The target is a BppU N-terminal domain-containing protein from Phascolarctobacterium.

Target sequence: MINAFQNNITMTRGDDCKINIEISTADGEVYTPADGDVVKLYVKKEGLEKSLEEQPEIITKTFEKVSVENTDGEGTTTKLVATIAAADTKNLETGMYKYGVKLTTAEGKVYTVVMPSTFTIEEGIAK

Starting minibinder: MKKYSGSLSFLVVRRYDYDDGYYYYRGILAYYYYDEEEGEQEIDYFEVEQKEEDTSLDEAYDSLYKQAIKRLNQ

The two are predicted to dock like this:
């Protein structure tokens, strides 16, 4: 159970994947990014001789705001969705990578909202 | 005190089932609950699946998300 909820992602190489995250304020309230905010996912390979910050971005995706109706029918809830397309991984080596998520506010402040976590790409049946 | 934090809340991946030979979409939902024994809020997850058939990733996402929320409210 502890490892099951460490934000780790496992997907098959060459398949599509959709990722939701939820951002919260210090008070525990759900934060909906403002129109000028940018939320990005970064996938990197760890190297022995370079820090993760120095590694090239292998995959970079911007989260989109998607509105859904609340279950009680009153108002909407905004979801943050990023899509990993088949083409993003089909030529990558299988194995363990790292991913993280950053919020850049409209004022230019940067927050890491998902700390580096494991992103595992598994071998598929076909490319 | 960190102003913003976040976590993975829902994930939709495609998978192959070796037993029946079909592709599925799997949705994984994170949810919060209060653990009375620990006296604190905890987080756990569960999975929902559907066959890929002719559905797109977007259609599967919508369907699996609704399925997961319905089960959460049971």
């Amino acid at each position: 159970m502890i490892n099951a909820f460490q934000n780790n992602i496992t997907m098959t190489r060459g398949d599509d994947c959709k990722i939701n995250i939820e951002i919260s304020t210090a008070d525990g309230e759900v934060y909906t990014p403002a129109d000028g905010d940018v939320v990005k996912l970064y996938v990197k390979k760890e190297g022995l001789e370079k820090s993760l910050e120095e590694q090239p971005e292998i995959i970079t995706k911007t989260f989109e705001k998607v509105s859904v109706e609340n279950t009680d029918g009153e108002g909407t809830t905004t979801k943050l969705v990023a899509t990993i397309a088949a083409a993003d991984t089909k030529n990558l080596e299988t194995g363990m990578y790292k991913y993280g998520v950053k919020l850049t506010t409209a004022e230019g402040k940067v927050y890491t909202v998902v700390m580096p976590s494991t992103f595992t790409i598994e071998e598929g049946i076909a490319k | 005190m960190k102003k913003y934090s976040g976590s993975l809340s829902f994930l939709v991946v495609r998978r192959y089932d070796y037993d029946d030979g079909y592709y599925y979409y799997r949705g994984i939902l994170a949810y919060y609950y209060y653990d009375e024994e620990e006296g604190e809020q905890e987080i756990d997850y569960f999975e929902v699946e559907q066959k890929e058939e002719d559905t797109s990733l977007d259609e599967a996402y919508d369907s699996l998300y609704k399925q997961a929320i319905k089960r959460l409210n049971q």

Every structure and binding outcome here is a computational prediction, and none comes from an assay.

The first design is S7A+L11F, both in the binder's first strand. Ser7 makes a backbone hydrogen bond with target Glu22, and Leu11 rests against target Ile9 and Ile19. Where these replacements are made, predicted affinity falls sharply. No reliable binding arrangement emerges. Phenylalanine may be too bulky here, though either replacement could be responsible.

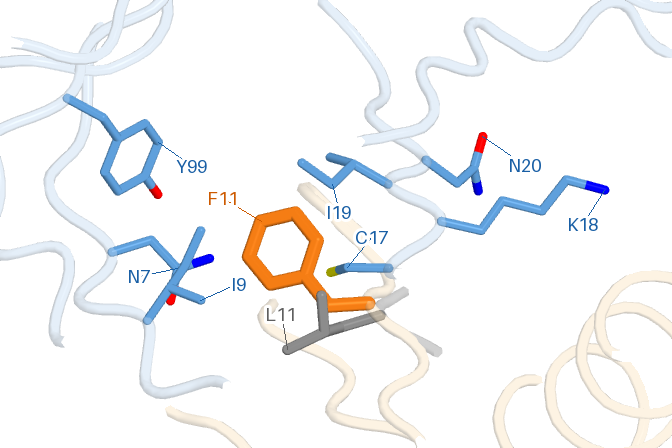
L11F near target Ile9 and Ile19, with the old side chain gray, the new one orange and target residues blue. Here and below, any dashes link polar atoms that lie close in one sampled model; a bond that most other predictions lack is treated as absent in the text.

L8A+Y16F changes the same strand. Leu8 contacts target Asn7 and Ile9, its backbone hydrogen-bonding to Asn7, while Tyr16 touches target Ile125. This binder is predicted to badly underperform the starting design, and it cannot be placed with confidence. Alanine removes much more than tyrosine's lost hydroxyl does, so I suspect position 8.

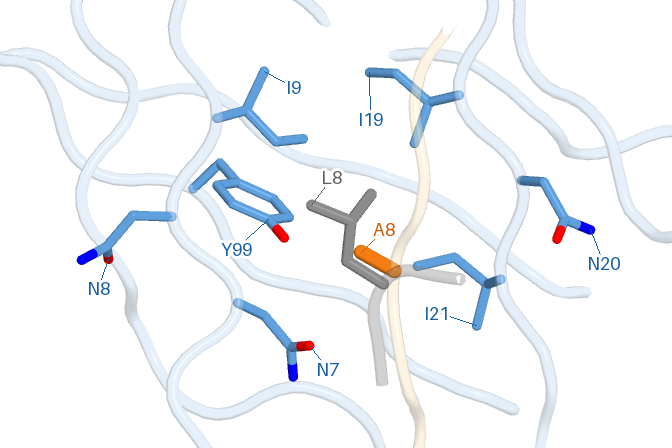
L8A with target Asn7, Ile9 and Ile19.

V13M+A30E replaces first-strand Val13, against target Cys17, and second-strand Ala30, against target Phe5. The pair is likely very detrimental to binding. The modelled complex is uncertain. A charge beside Phe5 could be costly, as could methionine's length.

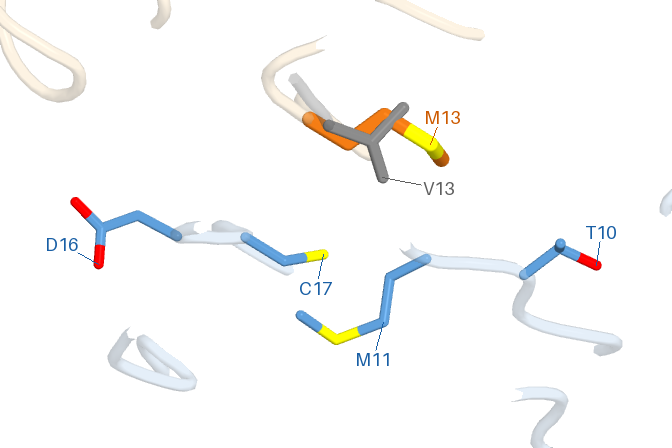
V13M with target Met11 and Cys17.

Y4M+V12L returns to the first strand. Tyr4 nestles among target Ile23, Thr25, Tyr31, Leu103 and Tyr111, and Val12 pairs through its backbone with target Lys18. With these replacements, predicted affinity is about preserved, and the starting design is kept. Met4 retains Ile23, Tyr31 and Tyr111, and Leu12 keeps the backbone bond. Gains elsewhere, including a backbone bond from binder Arg14 to target Asp16, may offset the lost contacts.

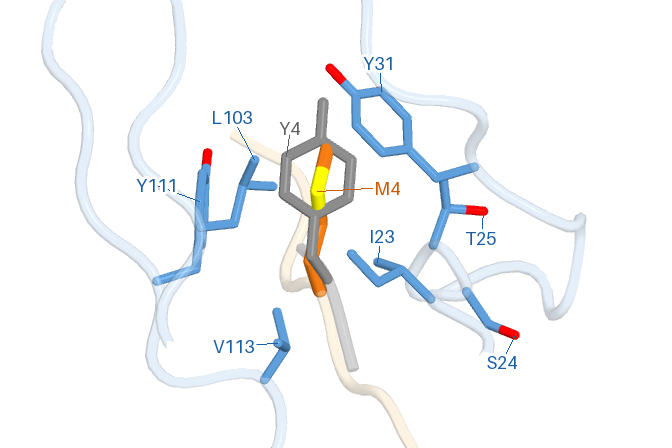
Y4M with target Ile23, Tyr31, Leu103 and Tyr111.

In F10L+Y61W, first-strand Phe10 and helix residue Tyr61 are replaced. Both touch and hydrogen-bond to target Asn20, Phe10 through its backbone, and Tyr61 also lies against target Lys18. The binder is expected to fall far short of the starting design. Its placement is unreliable, perhaps because both rings around Asn20 are disturbed together.

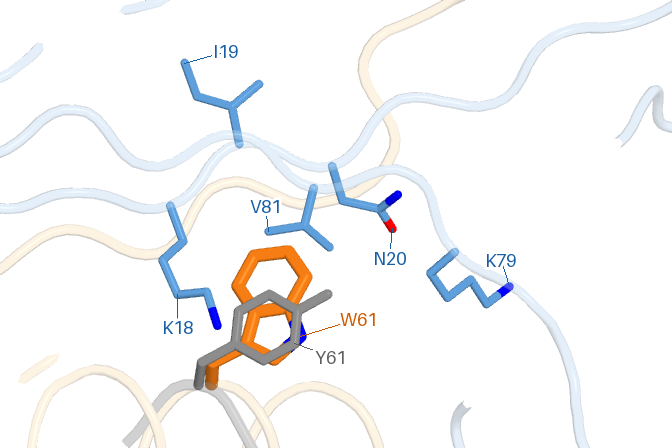
Y61W with target Lys18 and Asn20.

V12W alone replaces the valine whose backbone pairs with target Lys18. It is likely to harm binding severely. No convincing complex forms in the model. Since leucine is tolerated here alongside Y4M, the indole is probably too large to permit strand pairing.

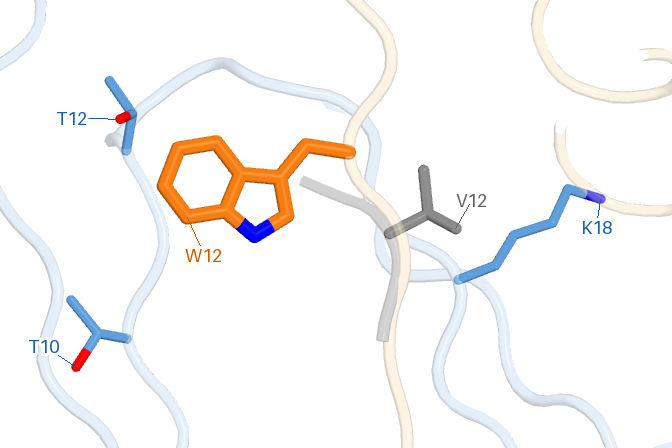
V12W with target Thr10, Thr12 and Lys18.

K2T+I69L alters both ends of the binder. Loop residue Lys2 hydrogen-bonds to the backbone of target Thr112, and helix residue Ile69 touches target Thr71. Predicted affinity climbs, making this the best design so far, and both replacements carry forward. Thr2 only grazes target Ala26 and Tyr111, Leu69 keeps Thr71, and binder Tyr65 now reaches target Val68. With contacts also lost, these shifts do not clearly explain the gain.

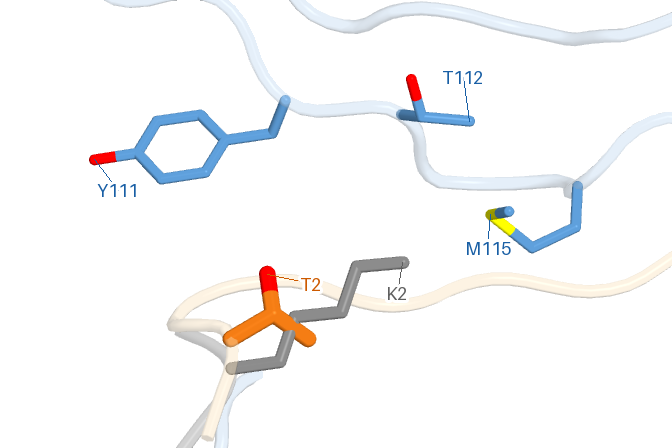
K2T with target Tyr111, Thr112 and Met115.

L11M+V13A revisits the binder side chains facing target Ile9 and Ile19, and Cys17, respectively. It is predicted to underperform the best design so far. Met11 touches Ile9 and Cys17 but not Ile19, while Ala13 hardly reaches target Asp16 and Cys17. The hydrophobic surface is probably less well covered.

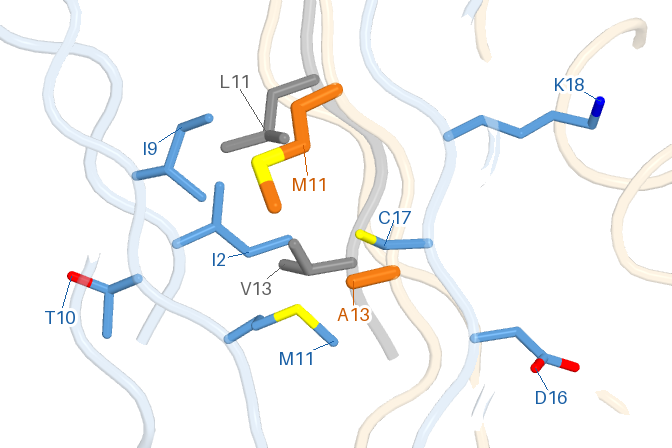
L11M+V13A with target Ile9, Met11 and Cys17.

D58I replaces the helix aspartate that forms a salt bridge with target Lys18. It is likely highly detrimental relative to the best design so far. The binder's position becomes uncertain. Isoleucine cannot balance the lysine's charge, suggesting that this ion pair helps anchor the helix.

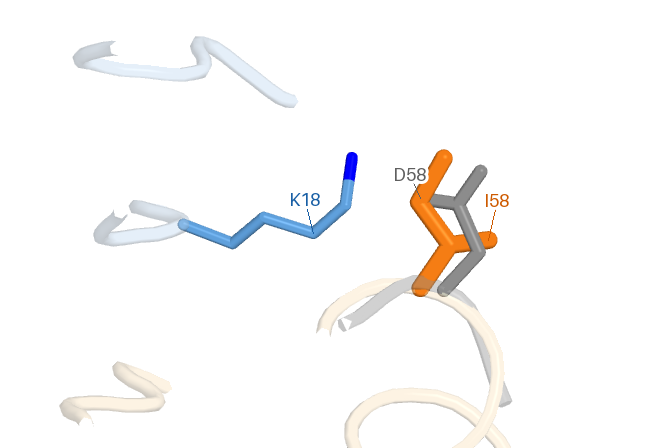
D58I laid onto the earlier design's pose, with target Lys18.

Y32N+Y61H replaces second-strand Tyr32, against target Gln6, and Tyr61, against target Lys18 and Asn20. Here predicted affinity drops steeply. There is no dependable complex to inspect. Both replacements give up aromatic surface, and histidine may not reach Asn20. As with tryptophan, though, position 61 is not tested alone.

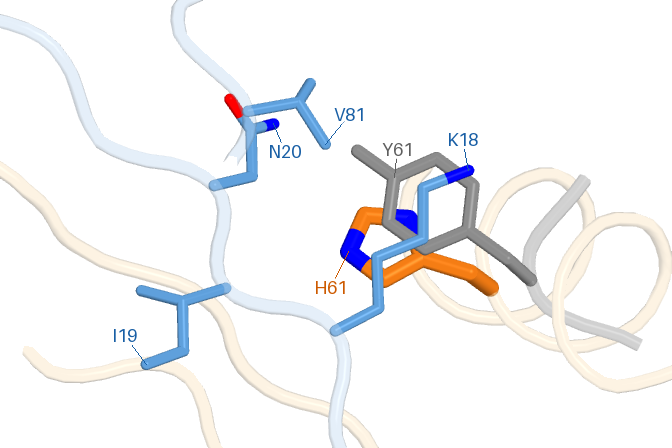
Y61H with target Lys18 and Asn20.

S9I replaces a first-strand serine that hydrogen-bonds to the backbone of target Asn20. This binder is expected to bind far more weakly than the best design so far. It finds no well-defined placement. Isoleucine lacks the hydroxyl and adds branched bulk, which may obstruct the paired strands.

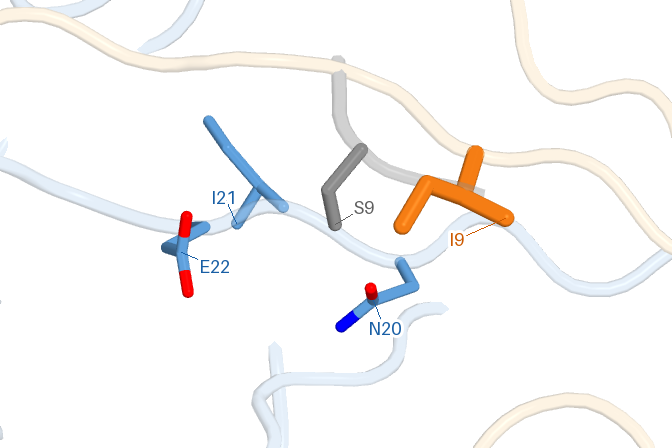
S9I with target Asn20, Ile21 and Glu22.

S7R changes the serine paired by backbone with target Glu22. It is likely about neutral for binding and is not carried forward. Arg7 keeps the backbone bond and adds a salt bridge to Glu22. Solvent exposure and the cost of ordering a long side chain may cancel the benefit.

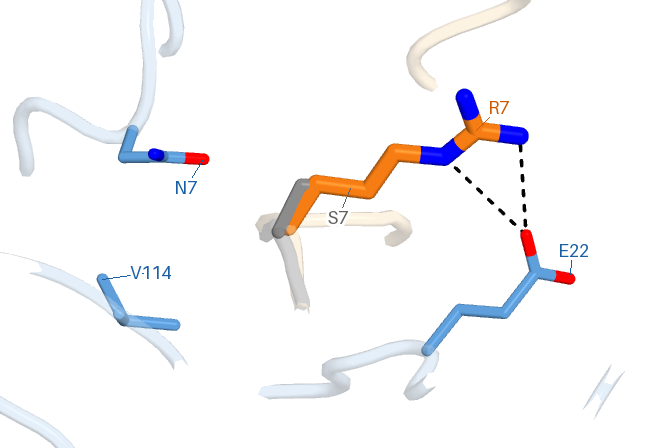
S7R with target Asn7, Glu22 and Val114.

V13L+E47I replaces Val13, against target Cys17, and third-strand Glu47, which has no lasting target contact. Where both are made, predicted affinity rises, and this becomes the best design so far. Leu13 reaches target Asn3 and Met11 as well as Cys17, and Ile47 meets target Ile2. Binder Arg26 now hydrogen-bonds to target Asn3, and binder Ile28 touches target Asn3 and Ala4. The pair seems to help gather the target's N-terminal loop onto the binder's sheet, though their contributions cannot be separated.

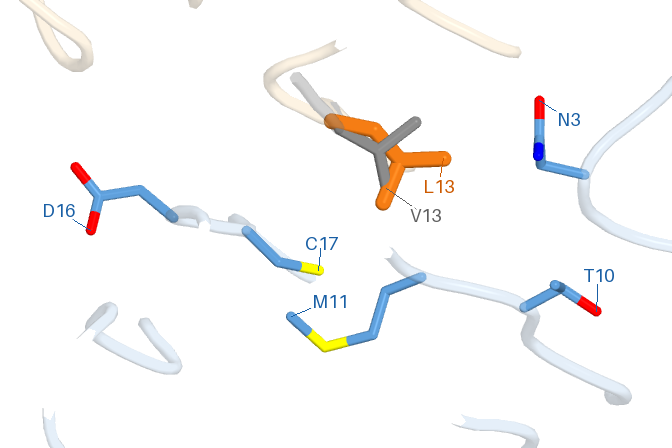
V13L with target Asn3, Met11 and Cys17.

Y18D replaces a loop tyrosine lying against target Ile125. The binder is predicted to underperform the best design so far. Asp18 scarcely touches Ile125, and binder Ile43 loses target Gln6. A short, charged side chain is probably a poor cover for isoleucine.

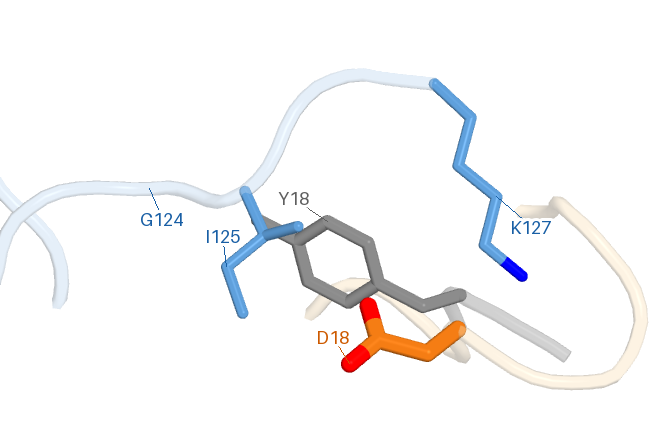
Y18D with target Gly124, Ile125 and Lys127.

L8A, now on its own, shortens the leucine against target Asn7 and Ile9. It is likely very damaging relative to the best design so far. The model offers no trustworthy complex. Alanine can still make the backbone bond, so lost hydrophobic packing is the probable cause, and this could also account for L8A+Y16F.

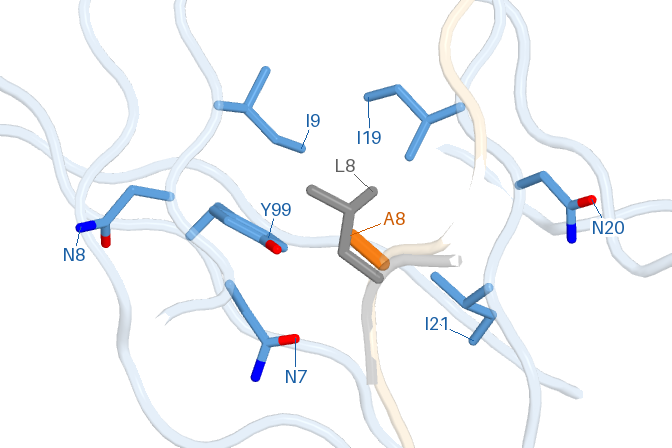
L8A with target Asn7, Ile9, Ile19 and Ile21.

E42N changes a third-strand glutamate with no persistent target contact. Predicted affinity climbs above that of the best design so far, and the replacement is kept. Asn42 makes no steady contact either, although binder Leu11 gains target Cys17. Removing a negative charge may help indirectly, but the contacts leave the reason open.

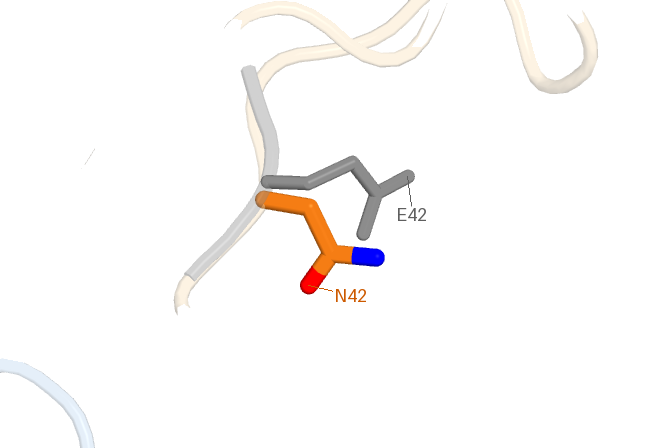
E42N, with no target residue close enough to be drawn.

The best design overall carries K2T+V13L+E42N+E47I+I69L. It has a confidently modelled interface and is predicted to bind far better than the starting design.

Final sequence: MTKYSGSLSFLVLRRYDYDDGYYYYRGILAYYYYDEEEGEQNIDYFIVEQKEEDTSLDEAYDSLYKQALKRLNQ

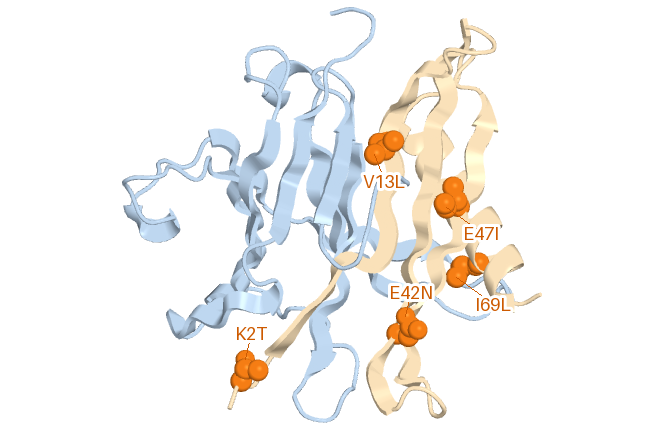
The whole final complex, with the target pale blue, the binder pale orange and the side chains that differ from the start as orange spheres.

For this target, the predictions favor a binder strand whose backbone pairs along target Asp16 to Ala26. On that strand they favor leucine at binder position 8, against target Ile9, and small, polar serine at 9. Leucines at 11 and 13 suit the hydrophobic surface of target Ile9, Met11, Cys17 and Ile19, although those positions were only varied alongside others. Position 4 appears to accept tyrosine or methionine, and position 7 serine or arginine.

Beyond the strand, the predictions favor Asp58 opposite target Lys18 and Tyr18 over target Ile125. More tentatively, they favor keeping Phe10 and Tyr61 around target Asn20 and placing a hydrophobic side chain at 47, by target Ile2. Asparagine is preferred to glutamate at 42, for unclear reasons. They argue against trimming Leu8, adding large bulk at 9 or 12, removing the charge at 58, or putting aspartate at 18.